# Side-chain swaps in a minibinder against a bacterial DUF4298 protein

The starting design is a helical minibinder of 93 residues that lies across a largely helical surface of its target, a bacterial DUF4298 domain-containing protein.

Target sequence: MKDYKHIETMEDILNNHEKSIETLNEILKSTEKELKNYSKLVNYYFSKQWINDYNDDSKGLIPKNINRGVLSEDLIHNLIITYNETALQMIELGTKILKIK

Starting design: SDEEISKAVIQLLFAIFFDREGKEYDPSRDTDDVMKEMEQAIKDKEKAVKKLEKELAKETDKSEKITLRKEIFLAEDGVRVIKKQLEIVNNNL

A model of the two together, with the target as the first chain:
């Protein structure tokens, strides 16, 4: 009696990877479409307008119903760090994938 | 070949490094010499951070303090990026 468990294992691997790569491709396409908006966010962070808005917030001039996480020195700052690290990881991962024989 | 792919990845990371630094890249340069220049750029940025931190400590204007903190952030992020680039280069040597 032959054991065919390795086929079931490979089928599970195949199915999981088909789903995973499809989801990754959707996220990659979405990220690419939003790069202009990311650039606007970064440019705002480093602009004089950001400093003026930060000062207005400190003076209590911004209506309380407006979310203002973008005026934190930390949130856009941390996003930039994460974006740069993710970009380099994509280069490294892409290289590993293309080396698979 | 895997060797050809690794060399291409190293060349891409070098090109990105020089572009981010606003410098021209000569692809014929020795790998070890480019890596030494990348390490020197880290040291230069770390020195710039220390100088900016001293300026920040003396600054009393709120808006100028914010500007200085953003300059420090840019230099520190530059160090993080170059260090990660060197890590990937080393993995492909």
């Amino acid at each position: 009696m032959k054991d065919y468990k390795h086929i079931e294992t490979m089928e599970d691997i195949l199915n999981n990877h088909e789903k995973s790569i499809e989801t990754l491709n959707e996220i990659l396409k979405s990220t690419e479409k939003e790069l202009k908006n990311y650039s606007k966010l970064v440019n705002y962070y480093f602009s004089k307008q950001w400093i003026n808005d930060y000062n207005d917030d400190s003076k209590g001039l911004i209506p309380k119903n407006i979310n203002r996480g973008v005026l934190s020195e930390d949130l856009i700052h941390n996003l930039i760090i994460t974006y740069n690290e993710t970009a380099l990881q994509m280069i490294e991962l892409g290289t590993k994938i293309l080396k698979i024989k | 070949s895997d060797e050809e792919i690794s060399k291409a990845v190293i060349q891409l990371l070098f090109a990105i490094f020089f572009d981010r630094e606003g410098k021209e890249y000569d692809p014929s340069r020795d790998t070890d010499d480019v890596m030494k220049e990348m390490e020197q750029a880290i040291k230069d940025k770390e020195k710039a951070v220390k100088k900016l931190e001293k300026e920040l400590a003396k600054e009393t204007d709120k808006s100028e303090k914010i500007t200085l903190r953003k300059e420090i952030f840019l230099a520190e992020d530059g160090v993080r990026v170059i260090k990660k680039q060197l890590e990937i280069v080393n993995n492909n040597l």

The binder's third helix supplies most of the interface. Its early turns meet an aromatic patch formed by target Tyr45, Phe46, Trp50 and Tyr54, its middle crosses target His77, Ile81 and Asn84, and its end reaches target Leu88 and Glu92. The first helix adds contacts with target Thr95 and Lys99.

All structures and outcomes here are computed predictions, untested by experiment. Each mutant is made from and compared with the baseline, the best design so far, and swaps always refer to binder residues.

## Leu12Val + Phe73Asp + Val81Ala

For Leu12Val + Phe73Asp + Val81Ala, we expect weaker binding than the baseline's. Originally, Leu12 grazes target Ile91, Phe73 rests on target His77 and Val81 on target Asn84. The mutant cannot be placed reliably, but every swap removes nonpolar surface, which plausibly loosens the packing.

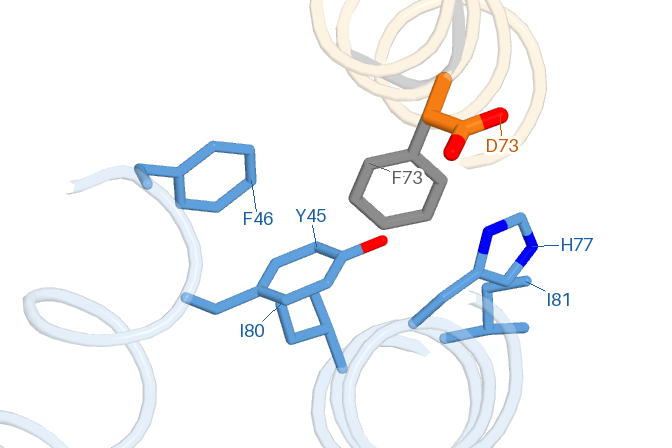
Phe73Asp overlaid on the baseline pose, with the old side chain gray, the new one orange, and target residues including His77, Ile80 and Ile81 blue. Throughout, dashed lines are the polar contacts of just the one model drawn; the text follows the consensus of the predictions, so the two can differ.

## Val9Thr + Leu13Arg + Phe73Ile

The predicted effect of Val9Thr + Leu13Arg + Phe73Ile is strongly unfavorable for binding. In the baseline, Val9 meets target Thr95, Leu13 brushes target Leu88 and Ile91, and Phe73 lies against target His77. A charged arginine beside those aliphatic residues could be costly, although the mutant's position is uncertain and no swap is isolated.

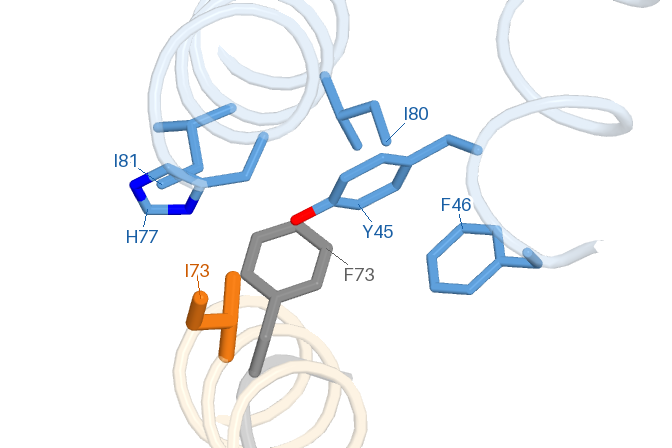
Phe73Ile with target His77, Ile80 and Ile81.

## Phe73Met + Leu74Phe + Asn92Ala

The computed consequence of Phe73Met + Leu74Phe + Asn92Ala is weakened binding. Phe73 and Leu74 normally sit against target His77 and Phe46 respectively, while Asn92 just reaches target Thr95 and Lys99. No dependable arrangement emerges, perhaps because moving the aromatic ring along by one position spoils the fit.

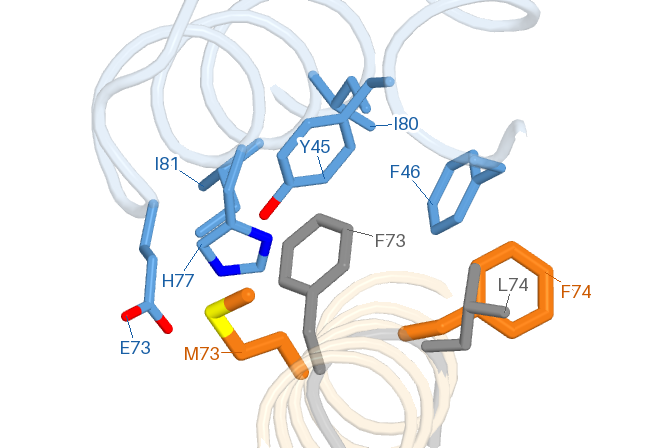
Phe73Met + Leu74Phe with target Phe46, His77 and Ile80.

## Arg20Trp + Leu74Pro

When it comes to Arg20Trp + Leu74Pro, predicted binding gets worse. Arg20 only skims target Asn84, whereas Leu74 leans on target Phe46. The new contacts are unresolved, but proline lacks the amide hydrogen that a helix relies on and may distort the third helix.

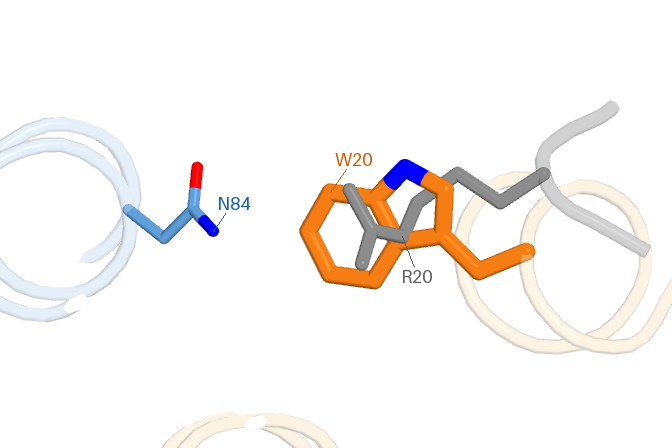
Arg20Trp with target Asn84.

## Asp2Lys + Leu74Val

With Asp2Lys + Leu74Val, the modelled association seems to hold, and the baseline is unchanged. Lys2 lies against target Lys99 as the aspartate does, and Val74 keeps the contact with target Phe46. This suggests that position 2 does not need a negative charge and that a smaller aliphatic residue can serve at 74.

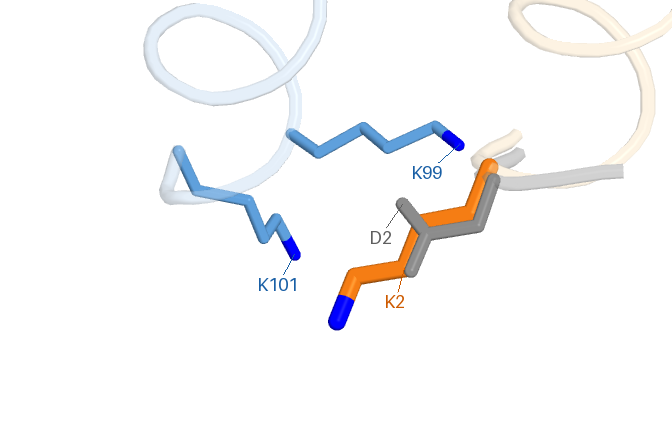
Asp2Lys with target Lys99 and Lys101.

## Asp2Glu + Lys62Met + Arg80Lys

Asp2Glu + Lys62Met + Arg80Lys is expected to bind more weakly than the baseline. There, Asp2 touches target Lys99, Arg80 touches target Ile81, and Lys62 lies along target Tyr54 while hydrogen-bonding to target Ser58. Methionine cannot donate that bond, a possible cause, though the mutant has no trustworthy pose to confirm it.

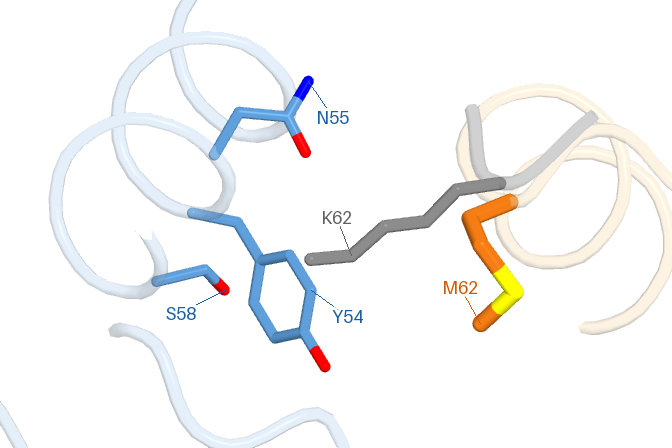
Lys62Met with target Tyr54, Asn55 and Ser58.

## Val9Ile + Phe73Val + Leu74Ile

Val9Ile + Phe73Val + Leu74Ile has an unfavorable computed effect on binding. The original residues meet target Thr95, His77 and Phe46 respectively, and their replacements cannot be located with confidence. Since β-branched valine is tolerated at 74, losing the ring at 73 seems a likelier cause than branching at 74.

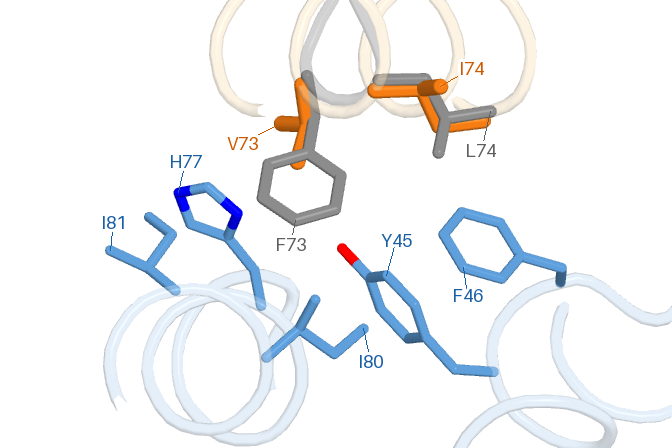
Phe73Val + Leu74Ile with target Phe46, His77 and Ile80.

## Asp2Trp + Leu13Ile + Arg80Phe

Asp2Trp + Leu13Ile + Arg80Phe results in weakened predicted binding. In the baseline, Asp2 contacts target Lys99, Leu13 lightly touches target Leu88 and Ile91, and Arg80 rests on target Ile81. Rigid rings may fit these sites poorly, but without a settled pose the contacts do not explain the loss.

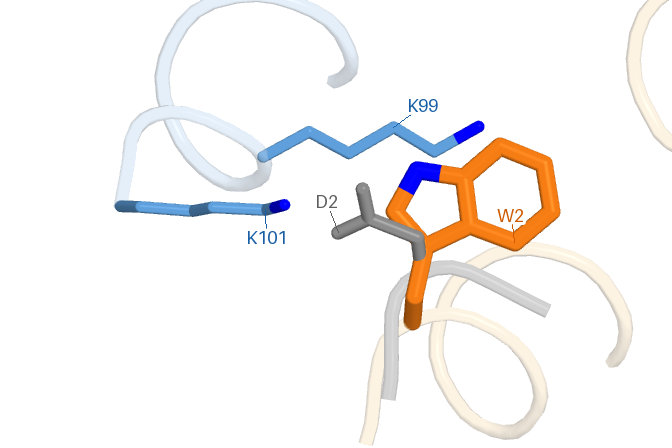
Asp2Trp with target Lys99 and Lys101.

## Ser63Gly + Arg69Ile + Leu74Ala

In the case of Ser63Gly + Arg69Ile + Leu74Ala, modelled binding worsens. Ser63 hydrogen-bonds to target Asn55, Arg69 forms a salt bridge with target Glu73, and Leu74 meets target Phe46. The mutant's placement is doubtful, but glycine and isoleucine lack the necessary polar groups and alanine has little reach, so any of the swaps could contribute.

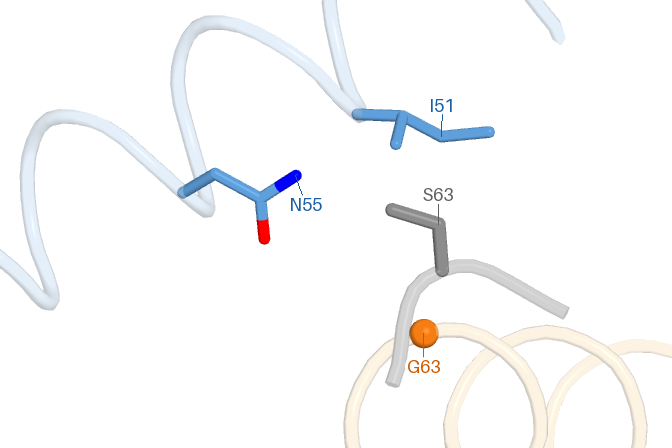
Ser63Gly with target Ile51 and Asn55.

## Arg20Trp + Gln85Met

With Arg20Trp + Gln85Met, the predicted association seems to deteriorate. Arg20 sits at the fringe of the interface by target Asn84, and Gln85 lies against target Leu88. No reliable new contacts are available. Arg20Trp also appears in an earlier unfavorable mutant, which casts suspicion on the bulky indole without isolating it.

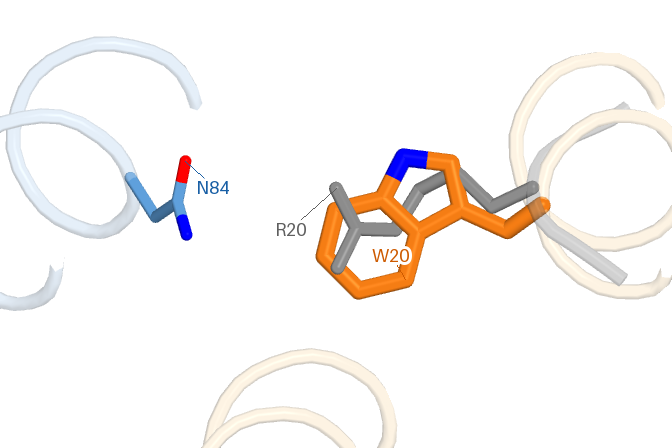
Arg20Trp overlaid on the baseline pose, with target Asn84.

## Ile5Leu + Leu74Asp + Asp77Glu

For Ile5Leu + Leu74Asp + Asp77Glu, expected binding falls below the baseline's. Beforehand, Ile5 touches target Lys99, Leu74 touches target Phe46, and Asp77 hydrogen-bonds to target Asn84. The resulting complex is poorly defined, though a carboxylate at 74 would probably shed water without compensation beside the aromatic ring.

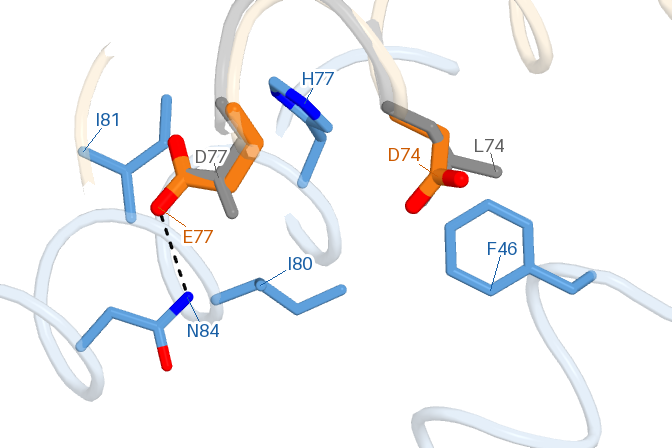
Leu74Asp + Asp77Glu with target Phe46, Ile80 and Asn84.

## Ser6Ala + Lys62Arg + Asn91Glu

The modelled effect of Ser6Ala + Lys62Arg + Asn91Glu on binding is unfavorable. The original side chains hydrogen-bond to target Lys99, Ser58 and Glu92 respectively. Alanine removes the hydroxyl at 6, and glutamate at 91 may repel target Glu92, but the mutant's geometry is too uncertain to test either explanation.

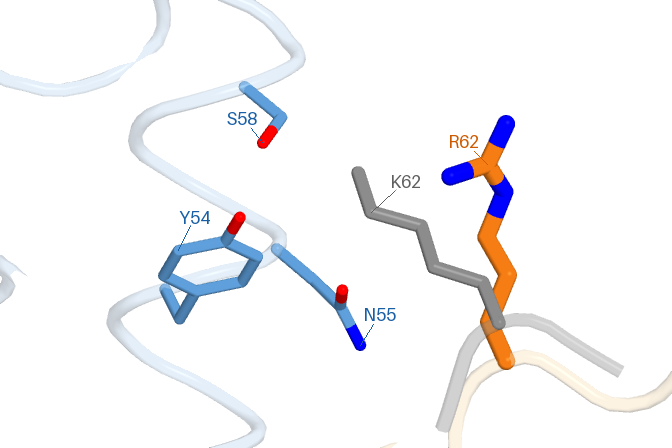
Lys62Arg overlaid on the baseline pose, with target Tyr54, Asn55 and Ser58.

## Phe73Tyr + Ile88Thr + Asn92Gln

The predicted consequence of Phe73Tyr + Ile88Thr + Asn92Gln is weaker binding. Phe73 meets target His77, Ile88 nestles against target Leu88 and Glu92, and Asn92 grazes target Thr95 and Lys99. The mutant finds no convincing position, possibly because hydroxyl groups at 73 and 88 intrude on close packing.

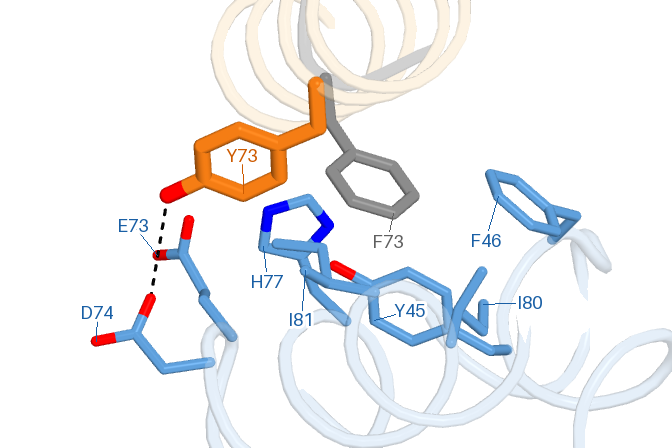
Phe73Tyr with target His77, Ile80 and Ile81.

## Lys70Tyr + Gln85Val

As for Lys70Tyr + Gln85Val, computed binding declines. Lys70 runs along target Tyr45, Phe46 and Trp50 and hydrogen-bonds to the backbone of that tyrosine, while Gln85 contacts target Leu88. The replacement contacts are unknown, but a rigid ring at 70 may be unable to reach the backbone as a flexible chain does.

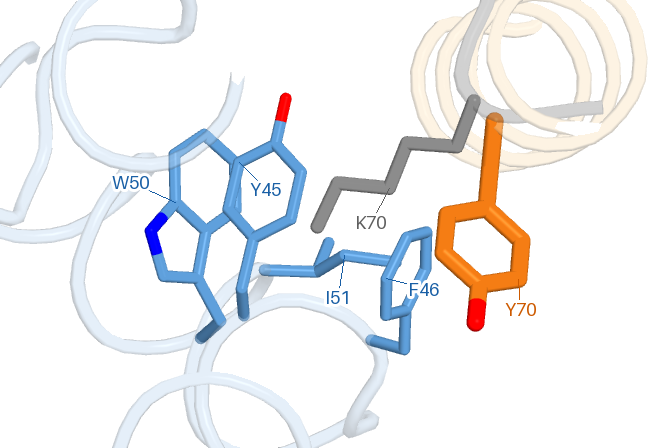
Lys70Tyr overlaid on the baseline pose, with target Tyr45, Phe46 and Trp50.

## Arg69Leu + Lys70Gly + Ile88Tyr

With Arg69Leu + Lys70Gly + Ile88Tyr, the modelled association appears to weaken. Leucine cannot reproduce the salt bridge from Arg69 to target Glu73, and glycine has no side chain to replace Lys70 on the target's aromatic patch. Tyrosine may also crowd target Leu88 and Glu92, where Ile88 sits. These are inferences, as the mutant's pose is unreliable.

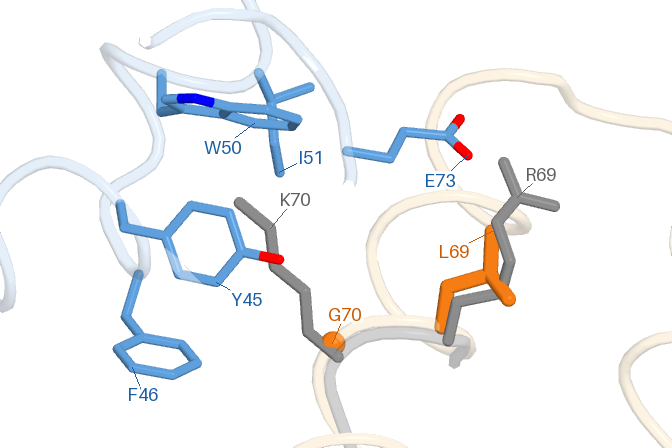
Arg69Leu + Lys70Gly with target Tyr45, Phe46, Trp50 and Glu73.

## Lys62Tyr + Lys70Leu + Phe73Asn

We expect Lys62Tyr + Lys70Leu + Phe73Asn to bind less well than the baseline. The swaps remove the amines that bond to target Ser58 and the target Tyr45 backbone, along with the ring against target His77. Any of these losses could matter, and no clear binding mode remains to distinguish them.

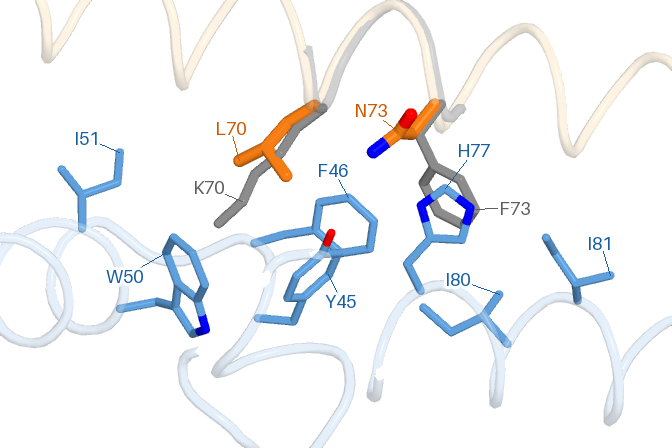
Lys70Leu + Phe73Asn overlaid on the baseline pose, with target Tyr45, Phe46 and His77.

## Asp2Asn + Lys62Gln + Lys70Gln

The predicted effect of Asp2Asn + Lys62Gln + Lys70Gln is strongly favorable for binding, and this mutant becomes the baseline. Asn2 retains the contact with target Lys99. Gln62 gives up lysine's packing against target Tyr54, keeps the hydrogen bond to target Ser58 and also bonds to target Asn55. Gln70 leaves target Trp50 but preserves the packing against target Tyr45 and Phe46 and the backbone bond. Nearby, binder Ile66 gains contact with target Ile51.

Glutamine offers reach and hydrogen bonding without charge, so it may be easier than lysine to bury against this uncharged patch. The gain nevertheless belongs to the swaps jointly.

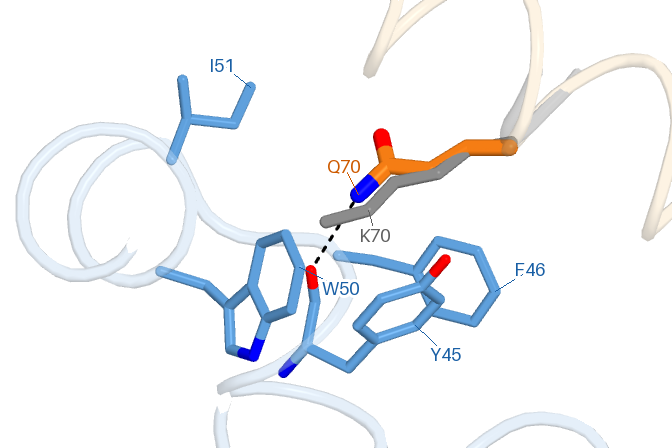
Lys70Gln with target Tyr45, Phe46, Trp50 and Ile51.

## Phe18Ala + Lys84Arg

The computed consequence of Phe18Ala + Lys84Arg is strengthened binding, and both swaps are carried forward. Position 18 has no persistent target contact before or after. Lys84 lies against target Leu88 and Gln89 and forms a salt bridge with target Glu92. Arg84 keeps that bridge and the leucine contact, hydrogen-bonds to target Gln89, and adds packing and a salt bridge with target Glu85. Its broad guanidinium group plausibly spans these polar residues better, although an indirect contribution from Phe18Ala cannot be excluded.

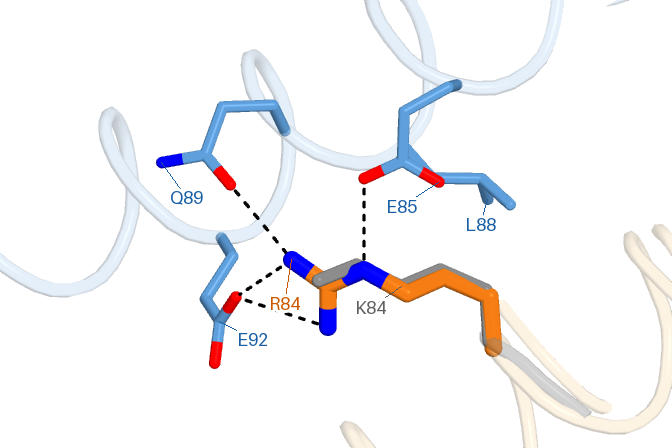
Lys84Arg with target Glu85, Leu88, Gln89 and Glu92.

## Val9Thr + Lys58Glu + Gln85Met

When it comes to Val9Thr + Lys58Glu + Gln85Met, predicted binding gets better, and the swaps are kept. Threonine, similar in shape to valine, turns the packing against target Thr95 into a hydrogen bond. Met85 meets target Leu88 as glutamine does, with a less polar side chain that may suit it better. Position 58, on the second helix, makes no lasting target contact in either form.

Val9Thr and Gln85Met each appear earlier in unfavorable mutants, so those losses may reflect the accompanying swaps or the different baseline.

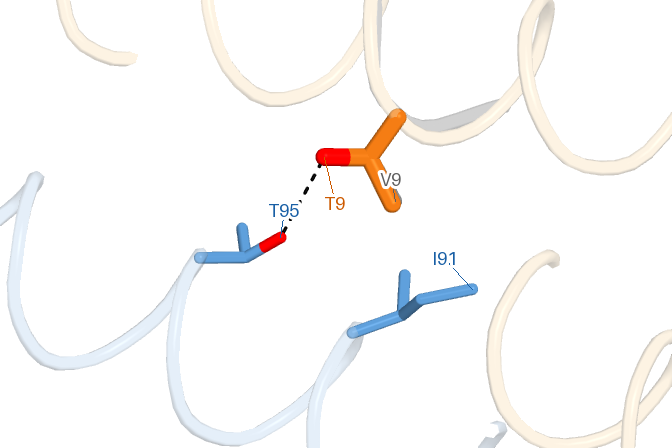
Val9Thr with target Ile91 and Thr95.

## The resulting design and the target's preferences

The best design overall is Asp2Asn + Val9Thr + Phe18Ala + Lys58Glu + Lys62Gln + Lys70Gln + Lys84Arg + Gln85Met. It is predicted to bind far better than the starting design, through a confidently modelled interface.

Final design: SNEEISKATIQLLFAIFADREGKEYDPSRDTDDVMKEMEQAIKDKEKAVKKLEKELAEETDQSEKITLRQEIFLAEDGVRVIKRMLEIVNNNL

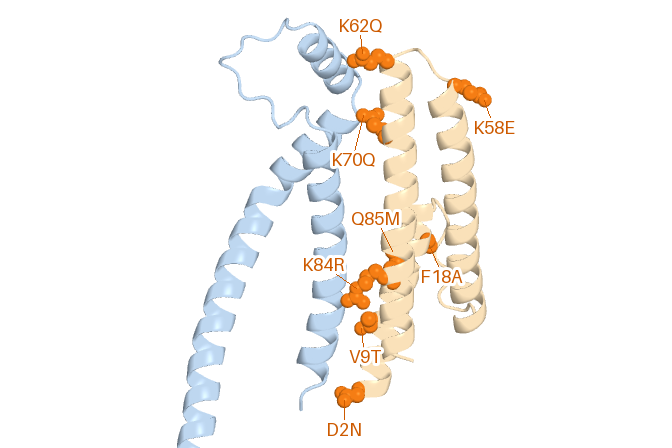
The whole final complex, with the target pale blue, the binder pale orange, and side chains that differ from the start as orange spheres.

The predictions favor a third helix that combines nonpolar packing with well-placed polar groups. At its start, they favor neutral hydrogen-bonding residues: Gln62 and Ser63 for target Asn55, and Gln70 for the target Tyr45 backbone. Between them, Ile66 covers target Trp50, Ile51 and Tyr54. In the middle, Phe73 rests on target His77, Ile80 and Ile81, leucine or valine at 74 serves target Phe46, and Asp77 bonds to target Asn84. Positive charge appears to suit positions with acidic partners, namely Arg69 opposite target Glu73 and Arg84 opposite target Glu92. Toward the end, nonpolar Met85 and Ile88 meet target Leu88, and Asn91 bonds to target Glu92. On the first helix, the favored design has small hydroxyl residues at 6 and 9 for target Lys99 and Thr95, while position 2 accepts several polar side chains.

The predictions argue against replacing Phe73, since every mutant that does so fares worse, though always alongside other swaps. With the same caveat, they disfavor proline or aspartate at 74, tryptophan at 20, glutamate at 91, aliphatic residues in place of Arg69, and nonpolar or aromatic residues at 62 and 70.